Side-chain replacements in a minibinder against glutathione-S transferase delta7

This site on glutathione-S transferase delta7 from Acrididae poses a problem of mixed chemistry. Its helices present aromatic and aliphatic side chains, interspersed with polar residues and bordered by loops. A binder has to cover the greasy surface without leaving polar groups cut off from water and short of a hydrogen-bond partner.

Target sequence: MTSLTLYNHPMSPPCRFVRLVASILGLDVNIVDVRELSKEMQTPEMLKKFPQHKVPALDDNGLYISESRAIAMYLVSKYGKDDSLYPKEVSKRVLVDQRLFFDQDLYSRFVKVFLAKFHGKQVEASDVEKANDGLEALNRMLDGKKWLAGDNVTLADYCVANSVTSLEFNPECGADPNKHPNVKQWLTRLESSNTKYAEHIKAFRDGVKQMLESKK

Starting minibinder, 70 residues in three helices: STPEERRILDQVEGLMEFFLDGAESLDPEFSDAAERMIAEFESQYENGEITAQQFKEKVQQLILIFMVMY

Backbone model:
Amino acid sequence: MTSLTLYNHPMSPPCRFVRLVASILGLDVNIVDVRELSKEMQTPEMLKKFPQHKVPALDDNGLYISESRAIAMYLVSKYGKDDSLYPKEVSKRVLVDQRLFFDQDLYSRFVKVFLAKFHGKQVEASDVEKANDGLEALNRMLDGKKWLAGDNVTLADYCVANSVTSLEFNPECGADPNKHPNVKQWLTRLESSNTKYAEHIKAFRDGVKQMLESKK
Amino acid sequence: STPEERRILDQVEGLMEFFLDGAESLDPEFSDAAERMIAEFESQYENGEITAQQFKEKVQQLILIFMVMY
Repeated sequence: MTSLTLYNHPMSPPCRFVRLVASILGLDVNIVDVRELSKEMQTPEMLKKFPQHKVPALDDNGLYISESRAIAMYLVSKYGKDDSLYPKEVSKRVLVDQRLFFDQDLYSRFVKVFLAKFHGKQVEASDVEKANDGLEALNRMLDGKKWLAGDNVTLADYCVANSVTSLEFNPECGADPNKHPNVKQWLTRLESSNTKYAEHIKAFRDGVKQMLESKK
Repeated sequence: STPEERRILDQVEGLMEFFLDGAESLDPEFSDAAERMIAEFESQYENGEITAQQFKEKVQQLILIFMVMY
């Protein structure tokens, strides 16, 4: 019996991505919710295991892994029934890898815009432009294609879709994926193609609505 | 204030308590920024610059932004 522990935050988009991958793979994961990141992840013990002191963080029987994308690659490679989500063949794998690194940059552009808004600062026009340029690149990547990294759905699709759908409730950020027809069609296609993903995105939307109703 | 306005302000208070009282749920790095922004929104409402509904929406937006960053 493998002992998989995921240090998680329910509202974290990177954590949500790892939970989705675990669900698609049918993995039994012990979820540990980290409520106070600076207290719980910055003890000497936790810093030794996870020097980055962030979630998601995976403990697979004493192998400690940070970075949501690396965790996903690991889970598919070790526990997947086959390699369809992360192909072993080099010329197919590189197509997935390049989109995972693209996603890391894309998501950081979204975060920069949101960080300015969170601190009550004027959002720089150049930062909004960079976030929109990333969505334009994604739209071009999908031109004439069903999936991001070849003929079949992969980690690239789930990873990038996770980042893009994180904008769904923040239309005022200036970066709107629905203005890009290939992106919009692809998100719809992904939801209709996999019931675990459809359930996952529904749970996300329902959770946000429940939180915003804030009952005492 | 009207009954409708009071109802909205009660909802805002609930959202603020949810967001601010969860100090153990918030990264300390961001809690001071959250408090400053909520105080700014409250000042805008008190000065008549925004409605009670707009105040509620601004607090909701701040919570949603926090979720994306975390």

All structures and binding changes here are computed, and none has been checked by measurement. Each round makes one or more replacements in the incumbent, the best design so far, and is judged against it.

Round 1. For the V68W variant, we'd expect weaker binding than the incumbent's. Binder V68, on helix 3, rests against target F114, and its backbone hydrogen-bonds to target Y107. Tryptophan puts a large, flat ring system in place of a small branched group. The variant cannot be placed reliably on the target, so no new contacts explain the loss in this background.

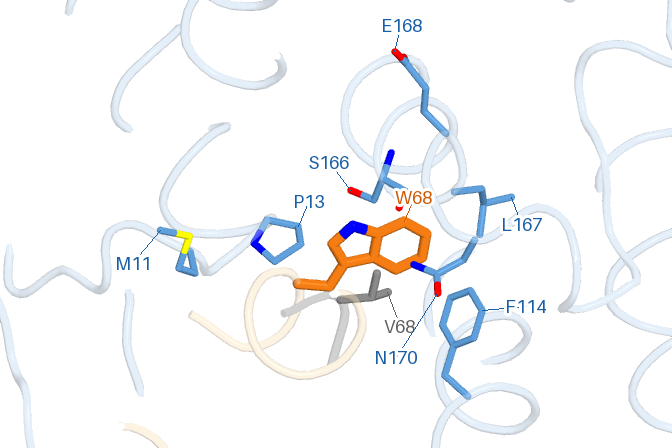
V68W overlaid on the incumbent's pose, with the old side chain gray, the new one orange, and target residues including F114, S166, L167 and N170 blue. Dashes in these pictures mark polar contacts in a single prediction; the text counts only contacts that most of the models share.

Round 2. F30W+L64A is annotated as a predicted loss in binding. Binder F30, on helix 2, lies against target L115 and F118, while L64, on helix 3, meets target F169 and L212. Tryptophan needs more room at the first patch, and alanine covers less of the second. Either could be costly, but the variant's binding geometry is uncertain and the effects are not separated.

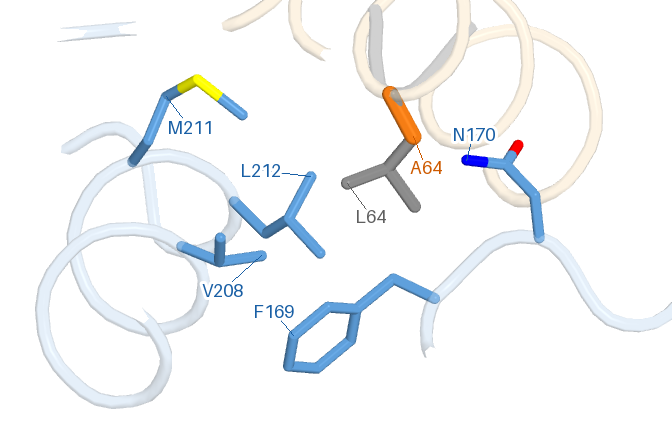
L64A overlaid on the incumbent's pose, near target F169, N170, V208, M211 and L212.

Round 3. Consider G14D+V68F: relative to the incumbent, predicted affinity is lowered. Binder G14, on helix 1, only grazes target S214 and K216, and aspartate adds a charge at that margin. Phenylalanine enlarges the side chain facing target F114. With no dependable model of the complex, neither replacement can be singled out.

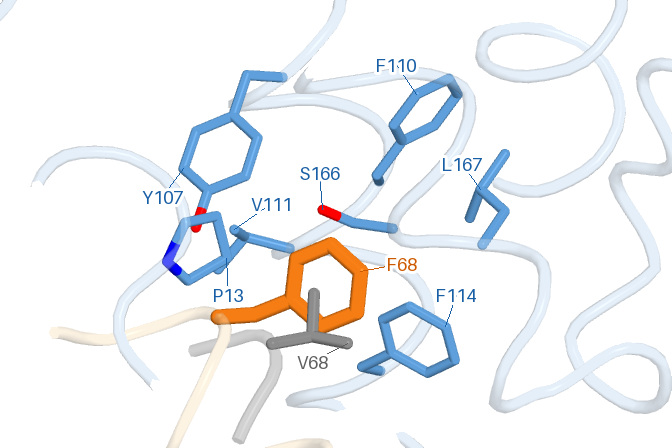
V68F with target Y107, F110, V111, F114 and L167.

Round 4. The L15Y variant's modelled engagement with the target fades. Binder L15, on helix 1, sits against target L212 and S214. The position of the tyrosine is unresolved, though a rigid ring with a polar tip may fit beside L212 less well than leucine does.

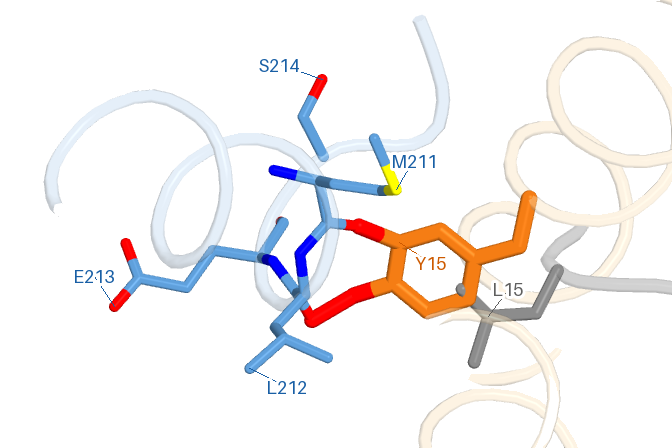
L15Y beside target M211, L212, E213 and S214.

Round 5. For V68F+Y70Q, we'd expect binding to be far weaker than the incumbent's. Binder Y70, the terminal residue, hydrogen-bonds through its backbone to target S12. Glutamine could in principle keep that bond, so losing the aromatic ring may be what matters. However, position 68 changes too, and no trustworthy structure is available to divide the blame.

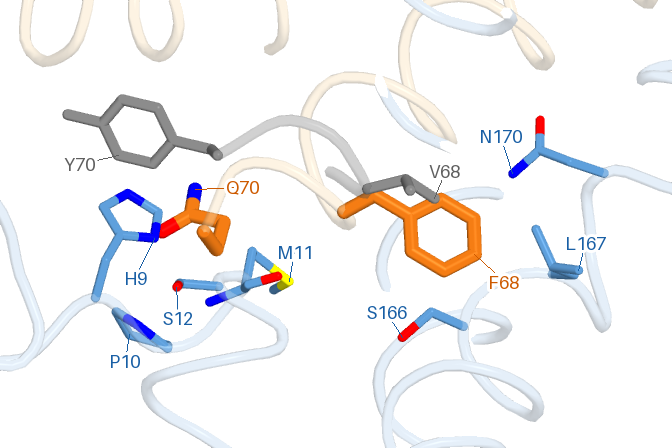
V68F+Y70Q overlaid on the incumbent's pose, near target H9, M11, S12, S166 and L167.

Round 6. V68L is noted as a probable worse binder in the prediction. Leucine keeps the aliphatic character facing target F114 and generally suits a helix better than valine, yet that evidently does not suffice here. The variant's placement is uncertain, which leaves the cause open.

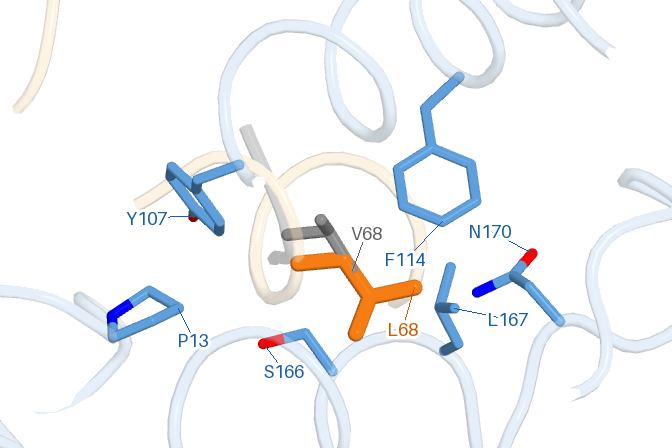
V68L among target Y107, F114, S166, L167 and N170.

Round 7. Consider F66R, which lowers computed affinity relative to the incumbent. Binder F66, on helix 3, meets the ring of target F118. The arginine's contacts cannot be assigned, but a charged group is plausibly a poor substitute in this nonpolar pairing. The starting design is still the incumbent.

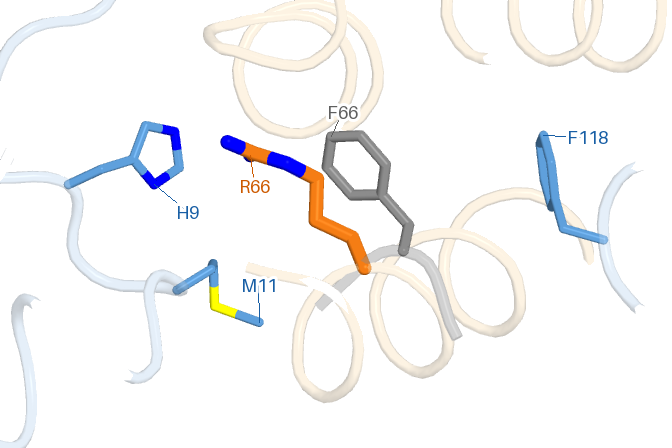
F66R with target H9, M11 and F118.

Round 8. The M37R variant's engagement with the target is predicted to intensify. Binder M37, on helix 2, leans on target H119 and G120. Arginine keeps those contacts, also lies against target F118, and hydrogen-bonds to the backbone of target K117 and F118. The likely advantage is that its guanidinium can donate to carbonyls at the end of a target helix, which methionine cannot do. M37R is carried forward.

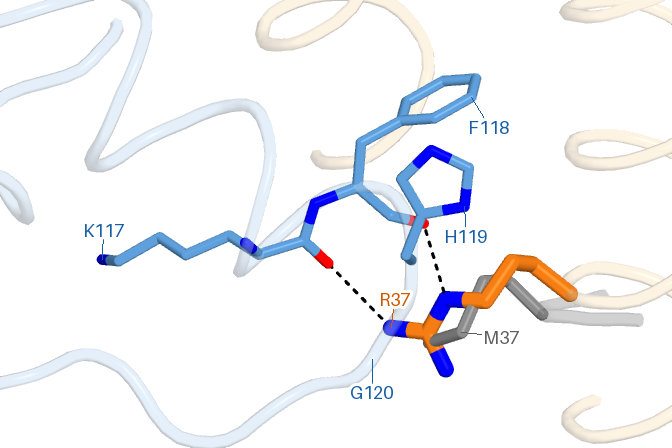
M37R beside target K117, F118, H119 and G120.

Round 9. For Q60Y, we'd expect much weaker binding than the new incumbent's. Binder Q60, on helix 3, both touches target L212 and hydrogen-bonds to its backbone. Tyrosine probably cannot present a donor where the flexible amide does, although there is no reliable geometry to confirm this.

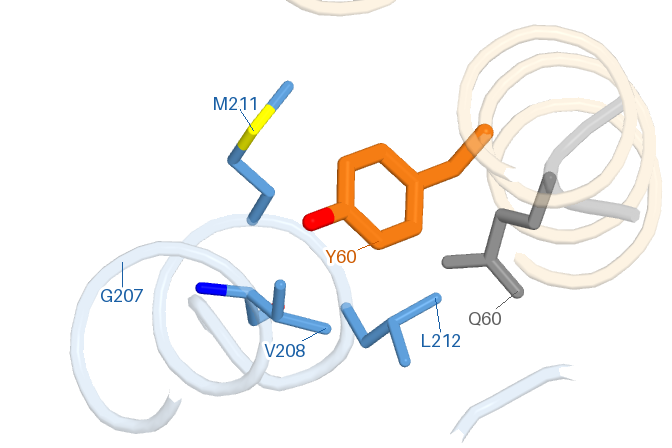
Q60Y near target G207, V208, M211 and L212.

Round 10. I65L is annotated as a predicted neutral change. On helix 3, leucine meets target F114, K117 and F118 just as isoleucine does, suggesting that either branching pattern covers this patch. Binder R37 loses its hydrogen bond to the target K117 backbone, with no evident net cost. The incumbent keeps I65.

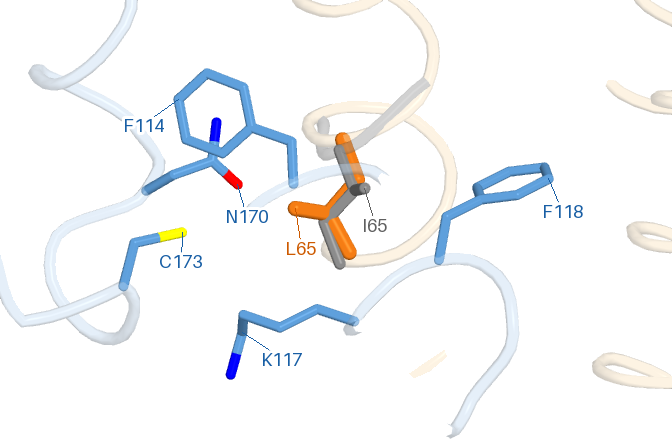
I65L with target F114, K117, F118, N170 and C173.

Round 11. Consider V68W, now alongside R37: relative to the incumbent, predicted affinity is raised. Binder V68 contacts target Y107, F114 and L167. Tryptophan keeps these neighbours, extends to target F110 and S166, and hydrogen-bonds to target N170, while the backbone bond to Y107 drops out. The indole appears to fill an aromatic pocket and satisfy a polar group at its rim. Elsewhere, binder L26 gains target L37, while binder L62, F66 and M67 lose target F118, M11 and M211, respectively. Only M37R distinguishes this variant from that of round 1, so the arginine may steady a binding mode in which the large ring is useful. V68W is carried forward.

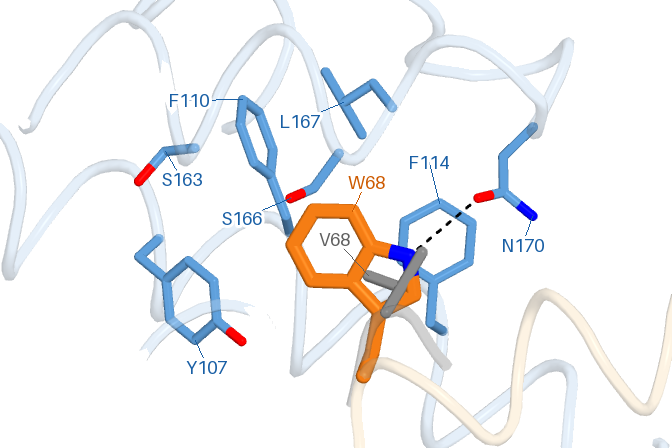
V68W among target Y107, F110, F114, S166, L167 and N170.

Round 12. With L26F+R37D, modelled engagement fades sharply. Binder L26, on helix 1, touches target L37 and shares a main-chain hydrogen bond with target S38. Binder R37 donates to the backbone of target K117 and F118, a role the short, negative aspartate cannot fill. That is a plausible cause, but the bulkier F26 may contribute, and the variant has no well-defined placement.

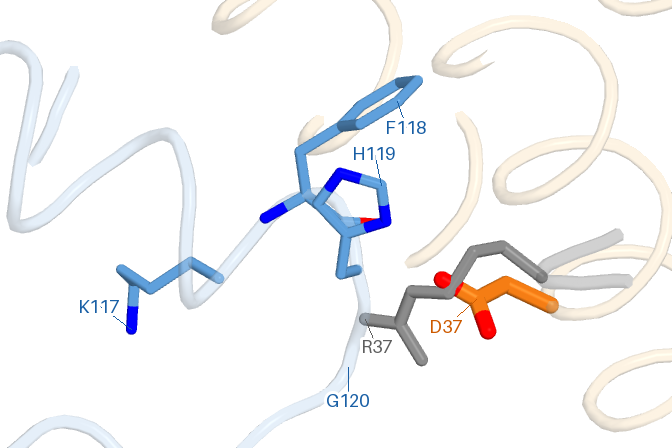
R37D overlaid on the incumbent's pose, beside target K117, F118, H119 and G120.

Round 13. For D27G+F66M, we'd expect binding to be far stronger than the incumbent's. Binder M66 keeps the phenylalanine's contact with target F118 and also reaches target M11. Binder position 27, in a loop, only brushes target S38 before and after. Nearby, binder S25 gains hydrogen bonds to the backbone of target R35 and L37 and leaves target E36, while binder L26 releases target L37. Binder Q11 also picks up target S214. Glycine may let the loop settle differently, and flexible methionine may bridge its partners better, but neither is tested alone. Both are carried forward.

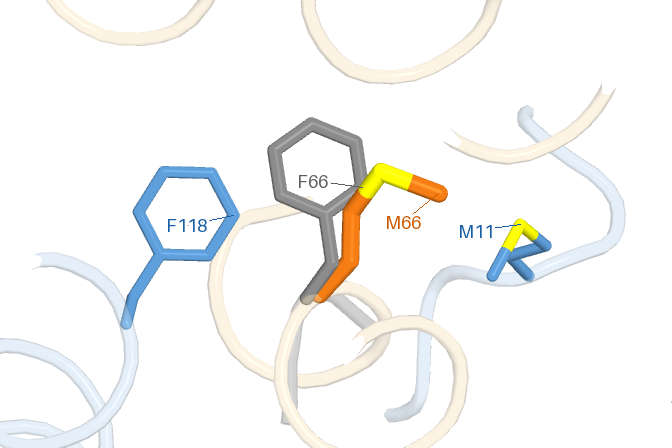
F66M with target M11 and F118.

Round 14. L64A+W68P is noted as a large predicted loss. Alanine shortens the side chain covering target F169 and L212, and proline removes the indole from the pocket around target F114, along with its bond to target N170. Proline may also distort helix 3. The modelled complex is too uncertain to show which effect dominates.

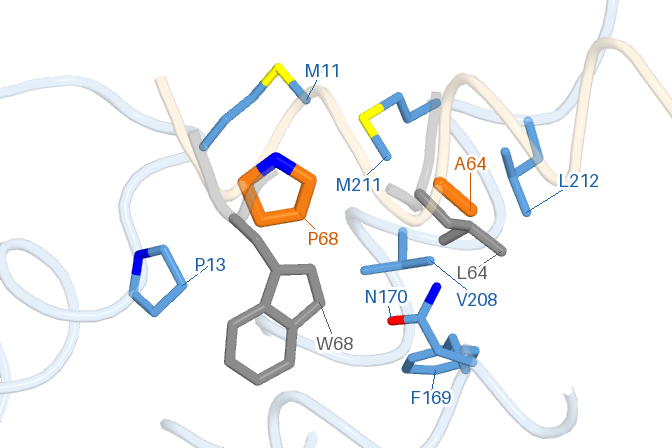
L64A+W68P overlaid on the incumbent's pose, near target M11, P13, F169, N170 and L212.

Round 15. Consider W68F: computed affinity is neither appreciably raised nor lowered. Phenylalanine retains target Y107, F114, S166 and L167, and trades target F110 for V111. The hydrogen bond to target N170 disappears, while binder L64 comes into contact with that residue. This suggests that aromatic filling matters more than the indole's bond. W68 stays.

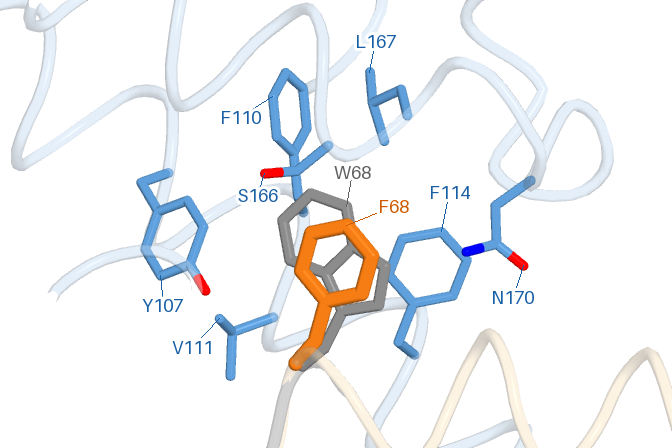
W68F among target Y107, F110, V111, F114, L167 and N170.

Round 16. The M69L variant's predicted engagement remains steady. Binder M69, at the end of helix 3, covers target F114 and L115, whereas leucine covers target L115 and F118. Binder M67 also loses touch with target S166. One nonpolar contact seems to stand in for another, and the incumbent keeps M69.

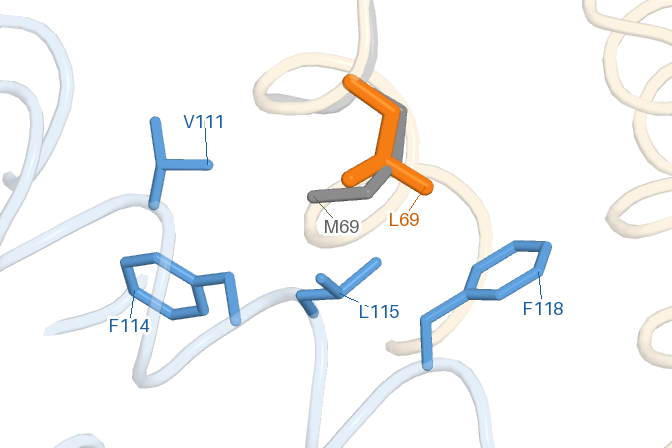
M69L with target V111, F114, L115 and F118.

Round 17. For I63M, we'd expect binding on par with the incumbent's. Binder I63, on helix 3, touches target M211 and L212, and methionine retains only M211. Target S214 exchanges binder Q11 for L15 as its partner. Either hydrophobic shape appears adequate, and I63 stays.

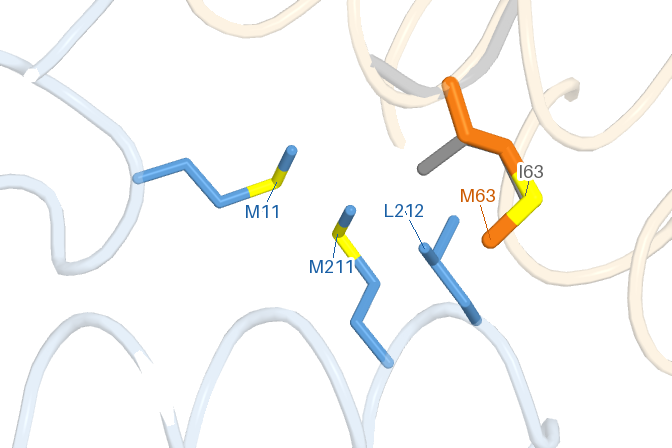
I63M near target M11, M211 and L212.

Round 18. Q11T is annotated as probably neutral for computed binding. Binder Q11, on helix 1, rests on target S214, which the shorter threonine scarcely reaches. Binder L15 takes up contact with S214 and may compensate. The incumbent is unchanged.

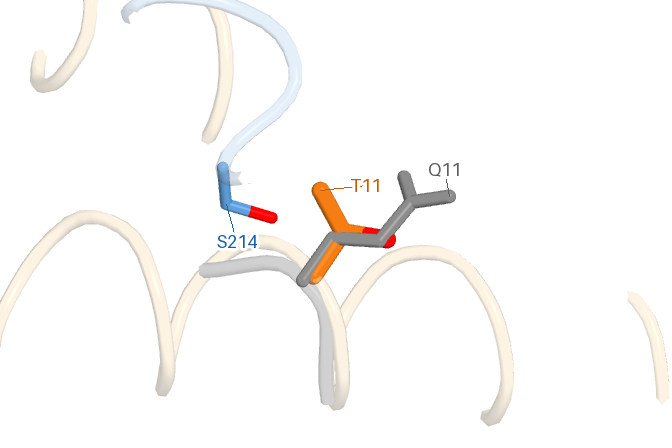
Q11T beside target S214.

The best design overall is that of round 13, carrying D27G+M37R+F66M+V68W. It is predicted to bind far better than the start, and its interface is modelled with confidence.

Final sequence: STPEERRILDQVEGLMEFFLDGAESLGPEFSDAAERRIAEFESQYENGEITAQQFKEKVQQLILIMMWMY

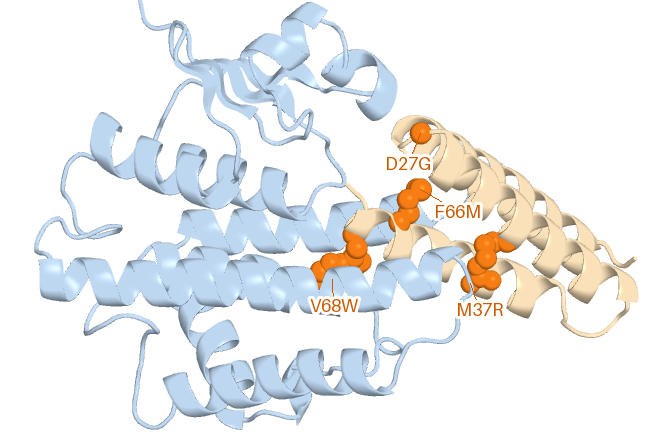
The whole final complex, with the target pale blue, the binder pale orange, and side chains that differ from the start as orange spheres.

The predictions favor a binder whose helix 3 supplies a broad hydrophobic face. Once R37 is present, position 68 benefits from an aromatic ring in the pocket formed by target Y107, F114 and L167, with tryptophan and phenylalanine comparable in the final background. Isoleucine or methionine serves at binder position 63, isoleucine or leucine at 65, and methionine or leucine at 69. Methionine at 66 is favored as a pair with glycine at loop position 27.

Around that face, the predictions favor hydrogen bonds to the target's backbone: from binder R37 to target K117 and F118, and from binder Q60 to target L212. The best model also has binder S25 bonded to target R35 and L37.

They disfavor arginine at binder position 66, tyrosine at 15 or 60, and enlarging position 68 in the starting background. Aspartate at 37, alanine at 64, proline at 68 and glutamine at 70 also warrant caution, although each appears only in combination with another replacement.